A phenylalanine on a short helix, surrounded by leucines and a valine, marks this site on a bacterial nucleotidyltransferase. The binder is an antibody Fv, with each chain numbered sequentially. All structures and binding outcomes here come from calculation rather than experiment.

Target sequence: MEQIQTFCDRWNITEFALFGSVLRDDFHADSDIDVLVTFTPESDHTLFDLVHMENELKNLFGRDVDLISRRGIERSLNYLRRNEILSSAQVIYAA

Starting Fv: VH: QVQLQESGPELVKPGASVKISCKASGYKFTSLIISWVKQSNGKSLEWIGIIAPHYFFTNYNQKFKGKATLTVDQASSTAYMQLNSLTSEDSAVYYCVRLMTDSFISFYWGQGTTLTVSS VL: DIVLTQSPSSIYASLGERVTLTCKASQDISNKVNWFQQKPGKSPKTLIYRSSELADGVPSRFSGGGSGQDYSLTISSLEFEDIGIYYCLQYHGDPLTFGGGTRLEIK

The two are predicted to dock like this:
């Protein structure tokens, strides 16, 4: 938790949420951790920043992490995937 | 073992549109992240934009908004760039660049697609 | 936009010489710099990641360094195969931008 707070403060993240198998009974030792983050409105992160964030989280959790942003998913034309993620995500840290 | 194969050279008239393809291959199963770069006069390099469906991320250099449209067909591992309303200033070599997200952000360049816009 | 200024625009050097190319950014880019080599008639090839990390398969005579706004690429002993144009790229901010290139030629 403190490591997640430090990560969020460093990257200007206001909400850190989990979704996918980590929230379900089929989560196991080699499952990826799916993460949805919300940034401050003034943030202007590049894709390379998202890649760096994802790599930091992989080191923190000791397993593969799939990081996406709320801004990115809300702009997606894949309506089914967008709705599934946004409706199922569970916030575990909020600034 | 990452390889990028772009579509071949194009000769087009002003006002037309063109769609350049970039097929990624290799035996590594990673998400497809493709950037596009314009090289003018054999030296000047400009970033056009980037598309990464895994991250739900597409971004354009403001200079190329409305000029370029980036798409990806994940099933065929092929990225596309459509250029609209072509003028002689669009004549250039266009590179696709694959980003790999291992320990470092690695850049792998395609062979380039020469576009000639002539009246 | 973040402007990258490469100098010199051309280098004329002898085999075995030590060659240093510079890339100056219009603002601090926090080592978010890659270096590329483009040999005549070829597509660019990545030499250096993150200002100083040597890419796989690149000879150890190449090295990168710098911080803040000032970055450099060094070839410790110039070889004939090193002829080409060298570019820096910043990925600190969007849009990504390239330097104008440094042409390296053999005397």
């Amino acid at each position: 938790m403190e490591q997640i707070q430090t990560f969020c403060d460093r990257w200007n993240i206001t909400e850190f949420a989990l979704f996918g198998s980590v929230l379900r009974d089929d989560f196991h030792a080699d499952s990826d951790i799916d993460v949805l983050v919300t940034f401050t409105p003034e943030s202007d992160h590049t894709l390379f920043d998202l890649v760096h964030m994802e790599n930091e989280l992989k080191n923190l959790f000791g397993r593969d992490v799939d990081l996406i942003s709320r801004r990115g998913i809300e702009r997606s034309l894949n309506y089914l995937r967008r709705n599934e993620i946004l409706s199922s995500a569970q916030v575990i840290y909020a600034a | 073992q990452v390889q990028l194969q772009e579509s071949g050279p194009e000769l087009v008239k002003p006002g037309a549109s063109v769609k350049i393809s970039c097929k990624a291959s290799g035996y590594k199963f990673t998400s497809l992240i493709i950037s596009w770069v314009k090289q003018s006069n054999g030296k000047s390099l400009e970033w056009i934009g980037i598309i990464a469906p895994h991250y739900f991320f597409t971004n354009y250099n403001q200079k190329f908004k409305g000029k370029a449209t980036l798409t990806v067909d994940q099933a065929s591992s092929t990225a596309y760039m459509q250029l609209n309303s072509l003028t002689s200033e669009d004549s250039a070599v266009y590179y696709c660049v694959r980003l790999m997200t291992d320990s470092f952000i690695s850049f792998y360049w395609g062979q380039g697609t020469t576009l000639t816009v002539s009246s | 936009d973040i402007v990258l200024t490469q100098s010199p625009s051309s280098i004329y050097a002898s085999l075995g010489e030590r060659v240093t190319l510079t890339c100056k950014a219009s603002q601090d880019i926090s080592n978010k710099v890659n270096w590329f080599q483009q040999k005549p008639g070829k597509s660019p090839k990545t030499l250096i990641y993150r200002s100083s990390e040597l890419a796989d398969g690149v000879p150890s005579r190449f090295s990168g360094g710098g911080s803040g706004q000032d970055y450099s690429l060094t070839i410790s002993s110039l070889e004939f195969e090193d002829i080409g144009i060298y570019y820096c790229l910043q990925y600190h901010g969007d849009p990504l931008t390239f330097g104008g290139g440094t042409r390296l030629e053999i005397k």

That phenylalanine is the target's Phe48, which initially meets the antibody's CDR-H3 and CDR-L3 loops. Its neighbor Leu47 faces CDR-H1 and CDR-H2. Each variant is built on the current lead and compared with it, beginning with the starting design.

## Variant 1

What do heavy-chain Ile33Val, in CDR-H1, and Tyr55Leu, in CDR-H2, do together?

Result: They are predicted to be very harmful, and the complex cannot be modelled reliably. In the lead, Ile33 touches the target's Leu47, while Tyr55 lies against Leu47, Leu50 and Val51 and hydrogen-bonds to Glu54. Both replacements are smaller, and leucine cannot supply that bond, so either could contribute.

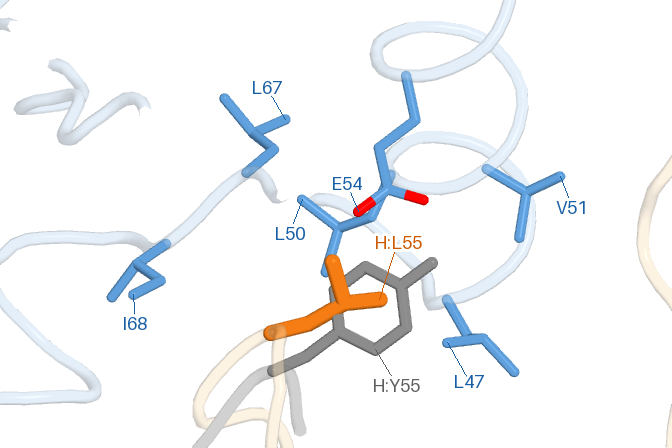
Heavy-chain Tyr55Leu near target Leu47, Leu50, Val51 and Glu54, with the old side chain gray, the new one orange and target residues blue. Only one of the repeated predictions is pictured each time, with dashes for its possible hydrogen bonds; the text counts only contacts that most of the models share.

## Variant 2

How does the Fv fare with heavy-chain Ile50Asn, in CDR-H2, and Ile105Thr, in CDR-H3?

Result: The pair is predicted to be neutral, and the lead stays. Asn50 still touches the target's Leu47, and Thr105 still touches Phe48. Neither contact seems to require isoleucine, since a polar residue can maintain it.

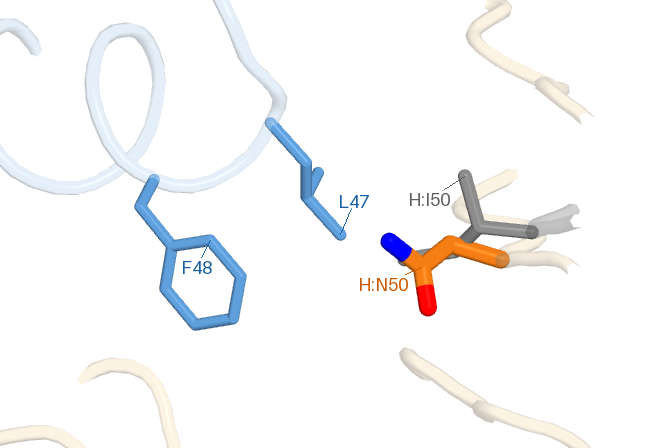
Heavy-chain Ile50Asn beside target Leu47 and Phe48.

## Variant 3

What follows from heavy-chain Tyr55Arg alone?

Result: It is predicted to impair binding, and no dependable placement emerges. Arginine could in principle pair with the target's Glu54, but it gives up the ring that rests on Leu47, Leu50 and Val51. In this background, that appears to be a poor exchange.

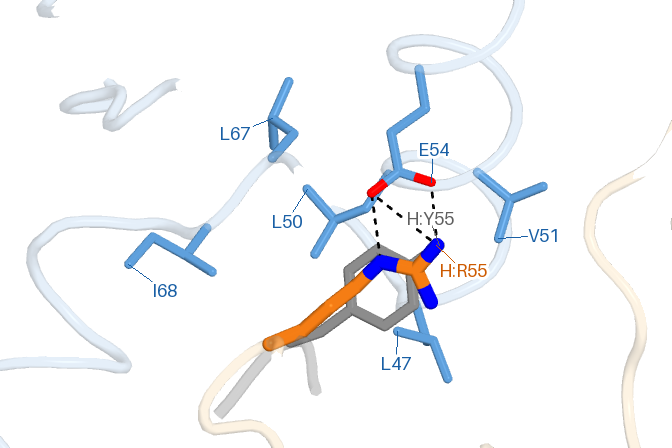
Heavy-chain Tyr55Arg with target Leu47, Leu50, Val51 and Glu54.

## Variant 4

What is the effect of heavy-chain Phe56Asp, in CDR-H2, with light-chain Tyr91Phe, in CDR-L3?

Result: The modelled interface deteriorates sharply, leaving the binding geometry uncertain. Phe56 normally covers the target's Ile68, Gly72, Ile73, Ser76, Arg81 and Ile85, and Tyr91 touches Phe48. Putting a small, charged residue on a largely nonpolar patch is plausibly costly, although the loss of Tyr91's hydroxyl may also matter.

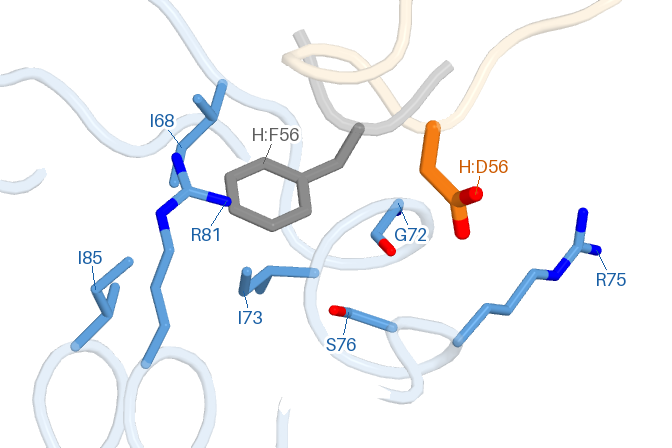
Heavy-chain Phe56Asp among target Ile68, Gly72, Ile73, Ser76, Arg81 and Ile85.

## Variant 5

How do the adjacent heavy-chain mutations His54Gly and Tyr55His affect binding?

Result: They are predicted to be deleterious, with no trustworthy arrangement of the complex. Glycine removes the side chain that meets the target's Asp66 and may loosen CDR-H2. Histidine at 55 is shorter than tyrosine and may struggle to span Leu47 and Glu54. The two effects cannot be separated.

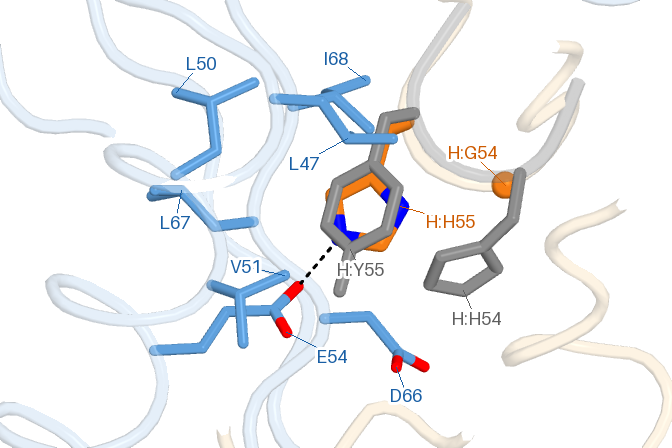
Heavy-chain His54Gly and Tyr55His near target Leu47, Glu54 and Asp66.

## Variant 6

What happens with heavy-chain Phe104Ile, in CDR-H3, and light-chain Lys32Glu, in CDR-L1?

Result: This combination is predicted to improve binding and becomes the current lead. Light-chain position 32 trades a salt bridge with the target's Asp49 for contact and a hydrogen bond with His52. Heavy-chain His54 also gains a hydrogen bond to Asp66. Position 104 makes no consistent target contact before or after. The new polar pairings may explain the gain, but an indirect effect of Ile104 remains possible.

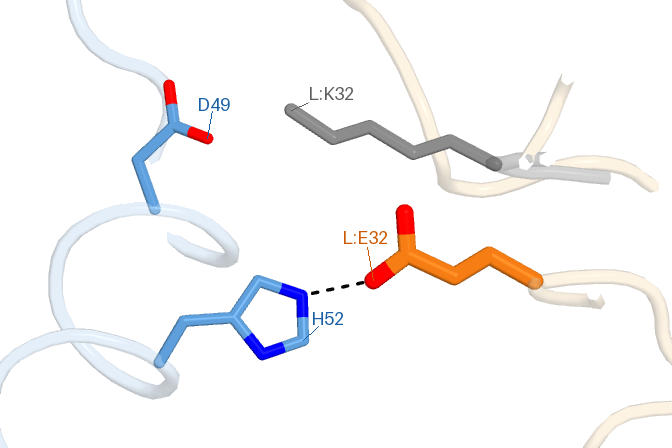
Light-chain Lys32Glu with target Asp49 and His52.

## Variant 7

What comes of combining heavy-chain Tyr55Leu and Phe56His?

Result: Binding is predicted to be severely impaired, and the Fv has no well-defined position. Leu55 cannot reproduce the hydrogen bond to the target's Glu54, and His56 brings a more polar ring to the surface formed by Ile68, Gly72, Ile73 and Ser76. Both parts of this CDR-H2 grip may be weakened.

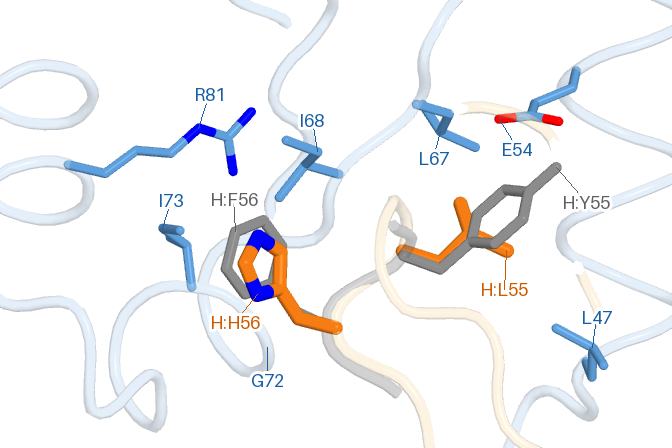
Heavy-chain Tyr55Leu and Phe56His near target Leu47, Glu54, Ile68 and Ile73.

## Variant 8

How does the interface respond to heavy-chain Phe57Asn, in CDR-H2, and Leu99Phe, in CDR-H3?

Result: The modelled interface deteriorates greatly, and its new contacts cannot be trusted. Phe57 lies across the target's Thr46, Leu47 and Leu50, while Leu99 meets Phe48. Asparagine probably covers too little of the first surface, and phenylalanine could crowd the second.

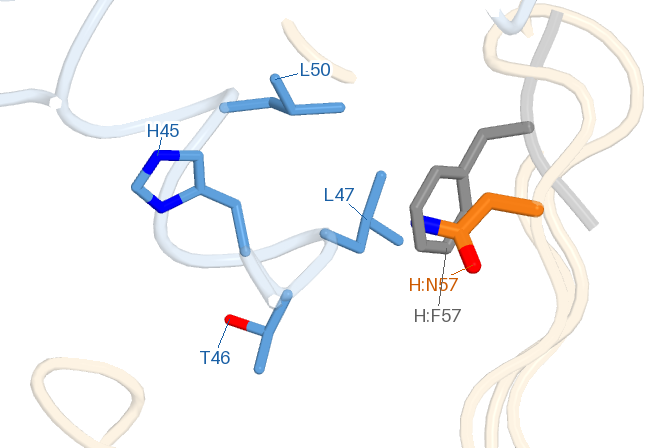
Heavy-chain Phe57Asn beside target Thr46, Leu47 and Leu50.

## Variant 9

What does heavy-chain Ile50Ala do alongside light-chain Tyr91Phe?

Result: The pair is predicted to be strongly deleterious, with no reliable bound structure. Alanine may leave a gap by the target's Leu47 that the larger asparagine of variant 2 could fill. However, Tyr91Phe, next to Phe48, also appears in variant 4, so its missing hydroxyl is an equally open explanation.

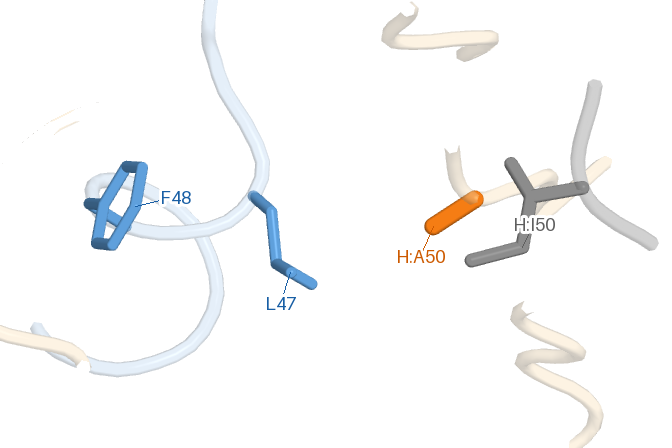
Heavy-chain Ile50Ala near target Leu47 and Phe48.

## Variant 10

What changes with heavy-chain Phe57Tyr and, in CDR-H3, Thr101Asn?

Result: These mutations are predicted to be harmless but no help, and are not kept. Tyr57 preserves the ring's contacts and adds a hydrogen bond to the target's Leu47 backbone. Asn101 only grazes Val51 and Glu54, whereas threonine rested on Val51. Heavy-chain Ile105 and Phe107 gain contacts with Val51 and Phe48, respectively, but heavy-chain His54 and light-chain Glu32 lose their hydrogen bonds. Gains and losses may cancel.

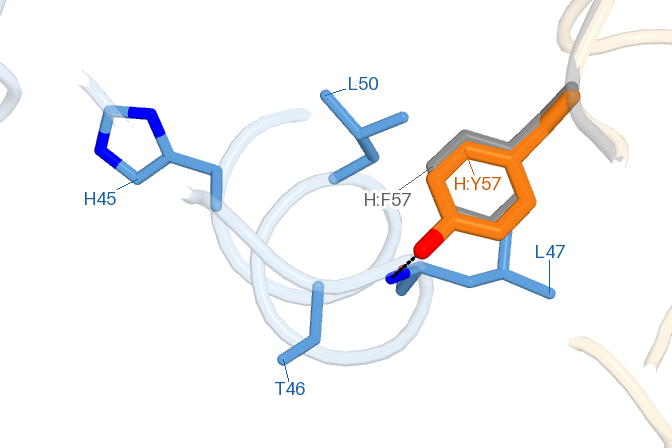
Heavy-chain Phe57Tyr with target His45, Thr46, Leu47 and Leu50.

## Variant 11

What is the effect of light-chain Asp94Asn, in CDR-L3, on its own?

Result: It is predicted to be beneficial and joins the current lead. Aspartate simply touches the target's Thr46. Asparagine keeps that contact, reaches Asp44, and hydrogen-bonds to the Asp44 side chain and the backbone of Asp44 and His45. A neutral amide that can donate hydrogen bonds likely suits this acidic loop better than another negative charge. Heavy-chain Ile33 and Phe107 also pick up contacts with Leu47 and Phe48, respectively.

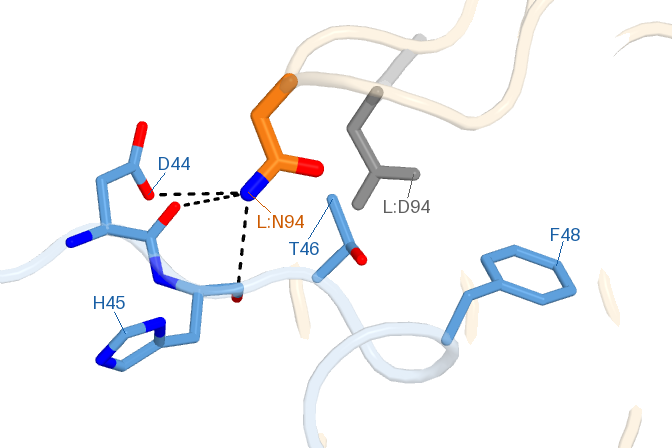
Light-chain Asp94Asn beside target Asp44, His45 and Thr46.

## Variant 12

How does the design fare with heavy-chain Phe107His, in CDR-H3, and light-chain Asn94Gln?

Result: Together they are predicted to be very harmful. His107 fails to hold phenylalanine's contact with the target's Phe48. Gln94 touches Thr46 but loses the hydrogen bonds to Asp44 and His45, perhaps because its extra methylene misplaces the amide. Either loss could account for much of the decline.

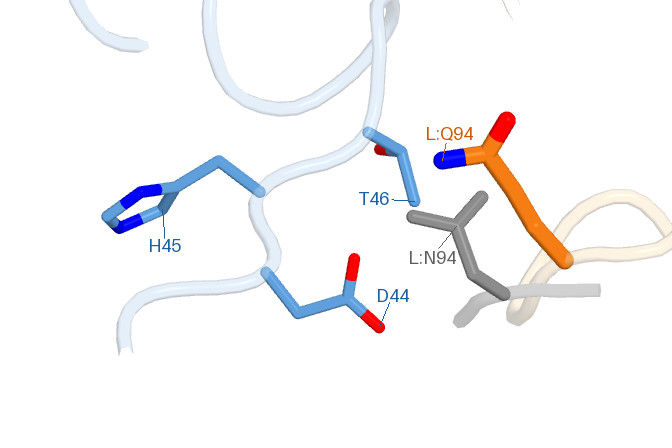
Light-chain Asn94Gln near target Asp44, His45 and Thr46.

## Variant 13

What does light-chain His92Tyr, in CDR-L3, do by itself?

Result: It is predicted to be neutral and is not carried forward. Both side chains only brush the target's Thr46, so the larger ring apparently finds little to engage.

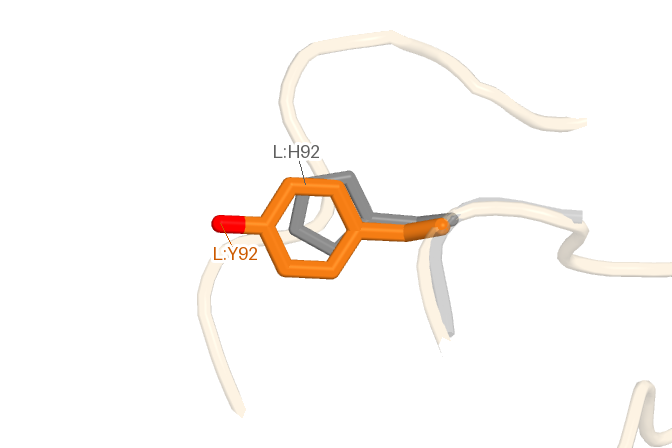
Light-chain His92Tyr, with no target residue close enough to be drawn.

## Variant 14

What follows from heavy-chain Phe57Asp with light-chain Asn94Ala?

Result: Binding is predicted to be greatly impaired, and the model settles on no credible complex. Aspartate replaces a ring with a charge beside the target's Leu47 and Leu50. Alanine lacks the amide that bonds to Asp44 and His45. Both changes look chemically unfavorable, though their shares are unknown.

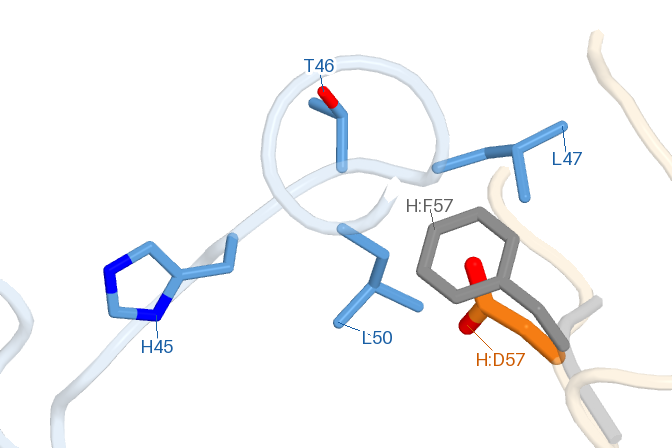
Heavy-chain Phe57Asp near target Thr46, Leu47 and Leu50.

## Variant 15

How do light-chain His92Phe and Leu96Gly, both in CDR-L3, affect the complex?

Result: The modelled interface deteriorates. Phe92 remains at the fringe of the target's Thr46, while Gly96 loses leucine's contact with Phe48. A new contact between light-chain Tyr91 and Thr46 does not compensate. Since position 92 accepts tyrosine, losing the leucine is the likelier cause, although it is not tested alone.

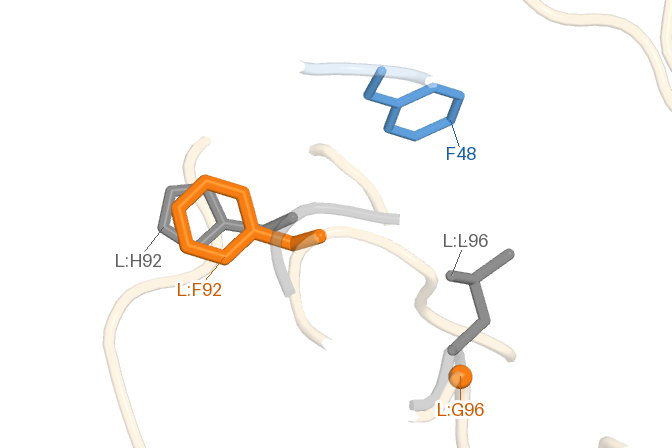
Light-chain His92Phe and Leu96Gly with target Phe48.

## Variant 16

What happens when heavy-chain Phe57Tyr is paired with heavy-chain Ile105Ser?

Result: The pair is predicted to be helpful and becomes the current lead. Tyr57 stays against the target's Thr46, Leu47 and Leu50 and adds hydrogen bonds to the backbone of His45 and Leu47. Ser105 makes only marginal contact with Phe48, where isoleucine sat more closely. The new hydroxyl at 57 is a plausible source of the gain, but variant 10 includes it and is neutral, so the accompanying mutation or the background seems to matter.

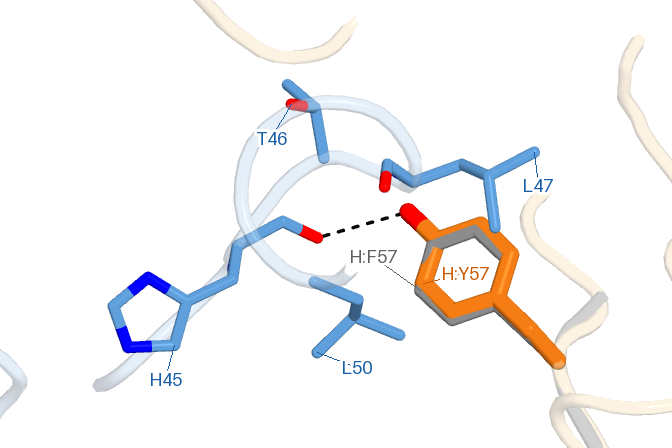
Heavy-chain Phe57Tyr beside target His45, Thr46, Leu47 and Leu50.

## Variant 17

What does heavy-chain Tyr55Arg do in this lead, together with light-chain His92Tyr?

Result: The combination is predicted to be neutral, so the lead stands. Arg55 forms a salt bridge with the target's Glu54, replacing tyrosine's hydrogen bond and Leu47 contact. Tyr92 skims Thr46 and Asp49, and heavy-chain His54 loses its bond to Asp66. Tyr55Arg is harmful in variant 3, so perhaps the contacts acquired since then hold the Fv well enough for arginine to serve.

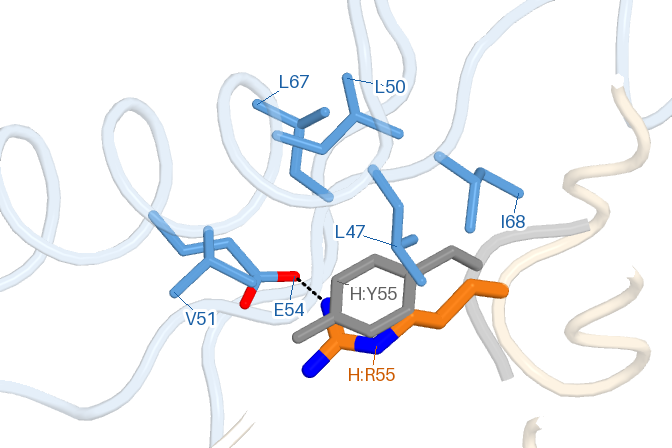
Heavy-chain Tyr55Arg with target Leu47, Leu50, Val51 and Glu54.

## The final design

Variant 16 is the best overall, carrying heavy-chain Phe57Tyr, Phe104Ile and Ile105Ser with light-chain Lys32Glu and Asp94Asn. It is predicted to bind far better than the starting design, with moderate confidence in the modelled interface. In this structure, heavy-chain Ile104 reaches the target's Val51, and heavy-chain Asn59 hydrogen-bonds to Asp44.

Final Fv: VH: QVQLQESGPELVKPGASVKISCKASGYKFTSLIISWVKQSNGKSLEWIGIIAPHYFYTNYNQKFKGKATLTVDQASSTAYMQLNSLTSEDSAVYYCVRLMTDSISSFYWGQGTTLTVSS VL: DIVLTQSPSSIYASLGERVTLTCKASQDISNEVNWFQQKPGKSPKTLIYRSSELADGVPSRFSGGGSGQDYSLTISSLEFEDIGIYYCLQYHGNPLTFGGGTRLEIK

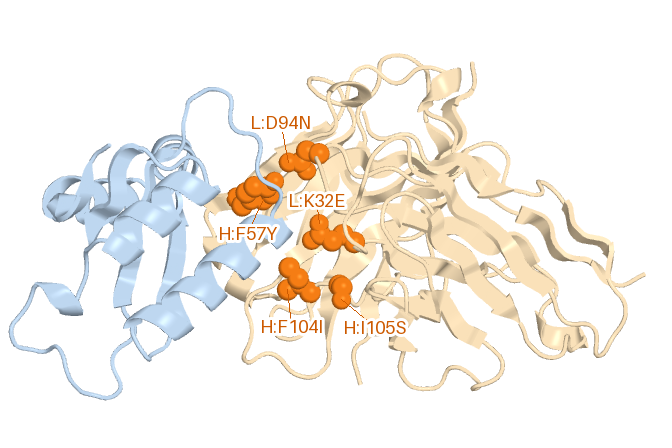
The final complex, with the target pale blue, the binder pale orange and side chains that differ from the start as orange spheres.

## What this target wants

The predictions favor nonpolar cover over the target's Leu47 and Phe48. Heavy-chain Ile33, Ile50, Ala52, Tyr55 and Tyr57 surround Leu47. Heavy-chain Leu99 and Phe107 and light-chain Tyr91 meet Phe48, and light-chain Leu96 appears worth keeping nearby. Heavy-chain Phe56 covers the neighboring Ile68 and Ile73 patch.

Around this core, the models favor well-placed polar groups: light-chain Asn94 for the target's Asp44 and His45, light-chain Glu32 for His52, and the heavy-chain Tyr57 hydroxyl for nearby backbone. Heavy-chain position 55 seems to need a long hydrogen-bond donor for Glu54, with tyrosine more dependable than arginine. Light-chain 92 and heavy-chain 105 are more permissive.

The predictions argue against small polar or acidic residues at heavy-chain 56 and 57, stripping side chains from around Leu47 and Phe48, and replacing light-chain Asn94 with aspartate, glutamine or alanine. Most of these warnings come from paired mutations, so the blame on any single position remains an inference.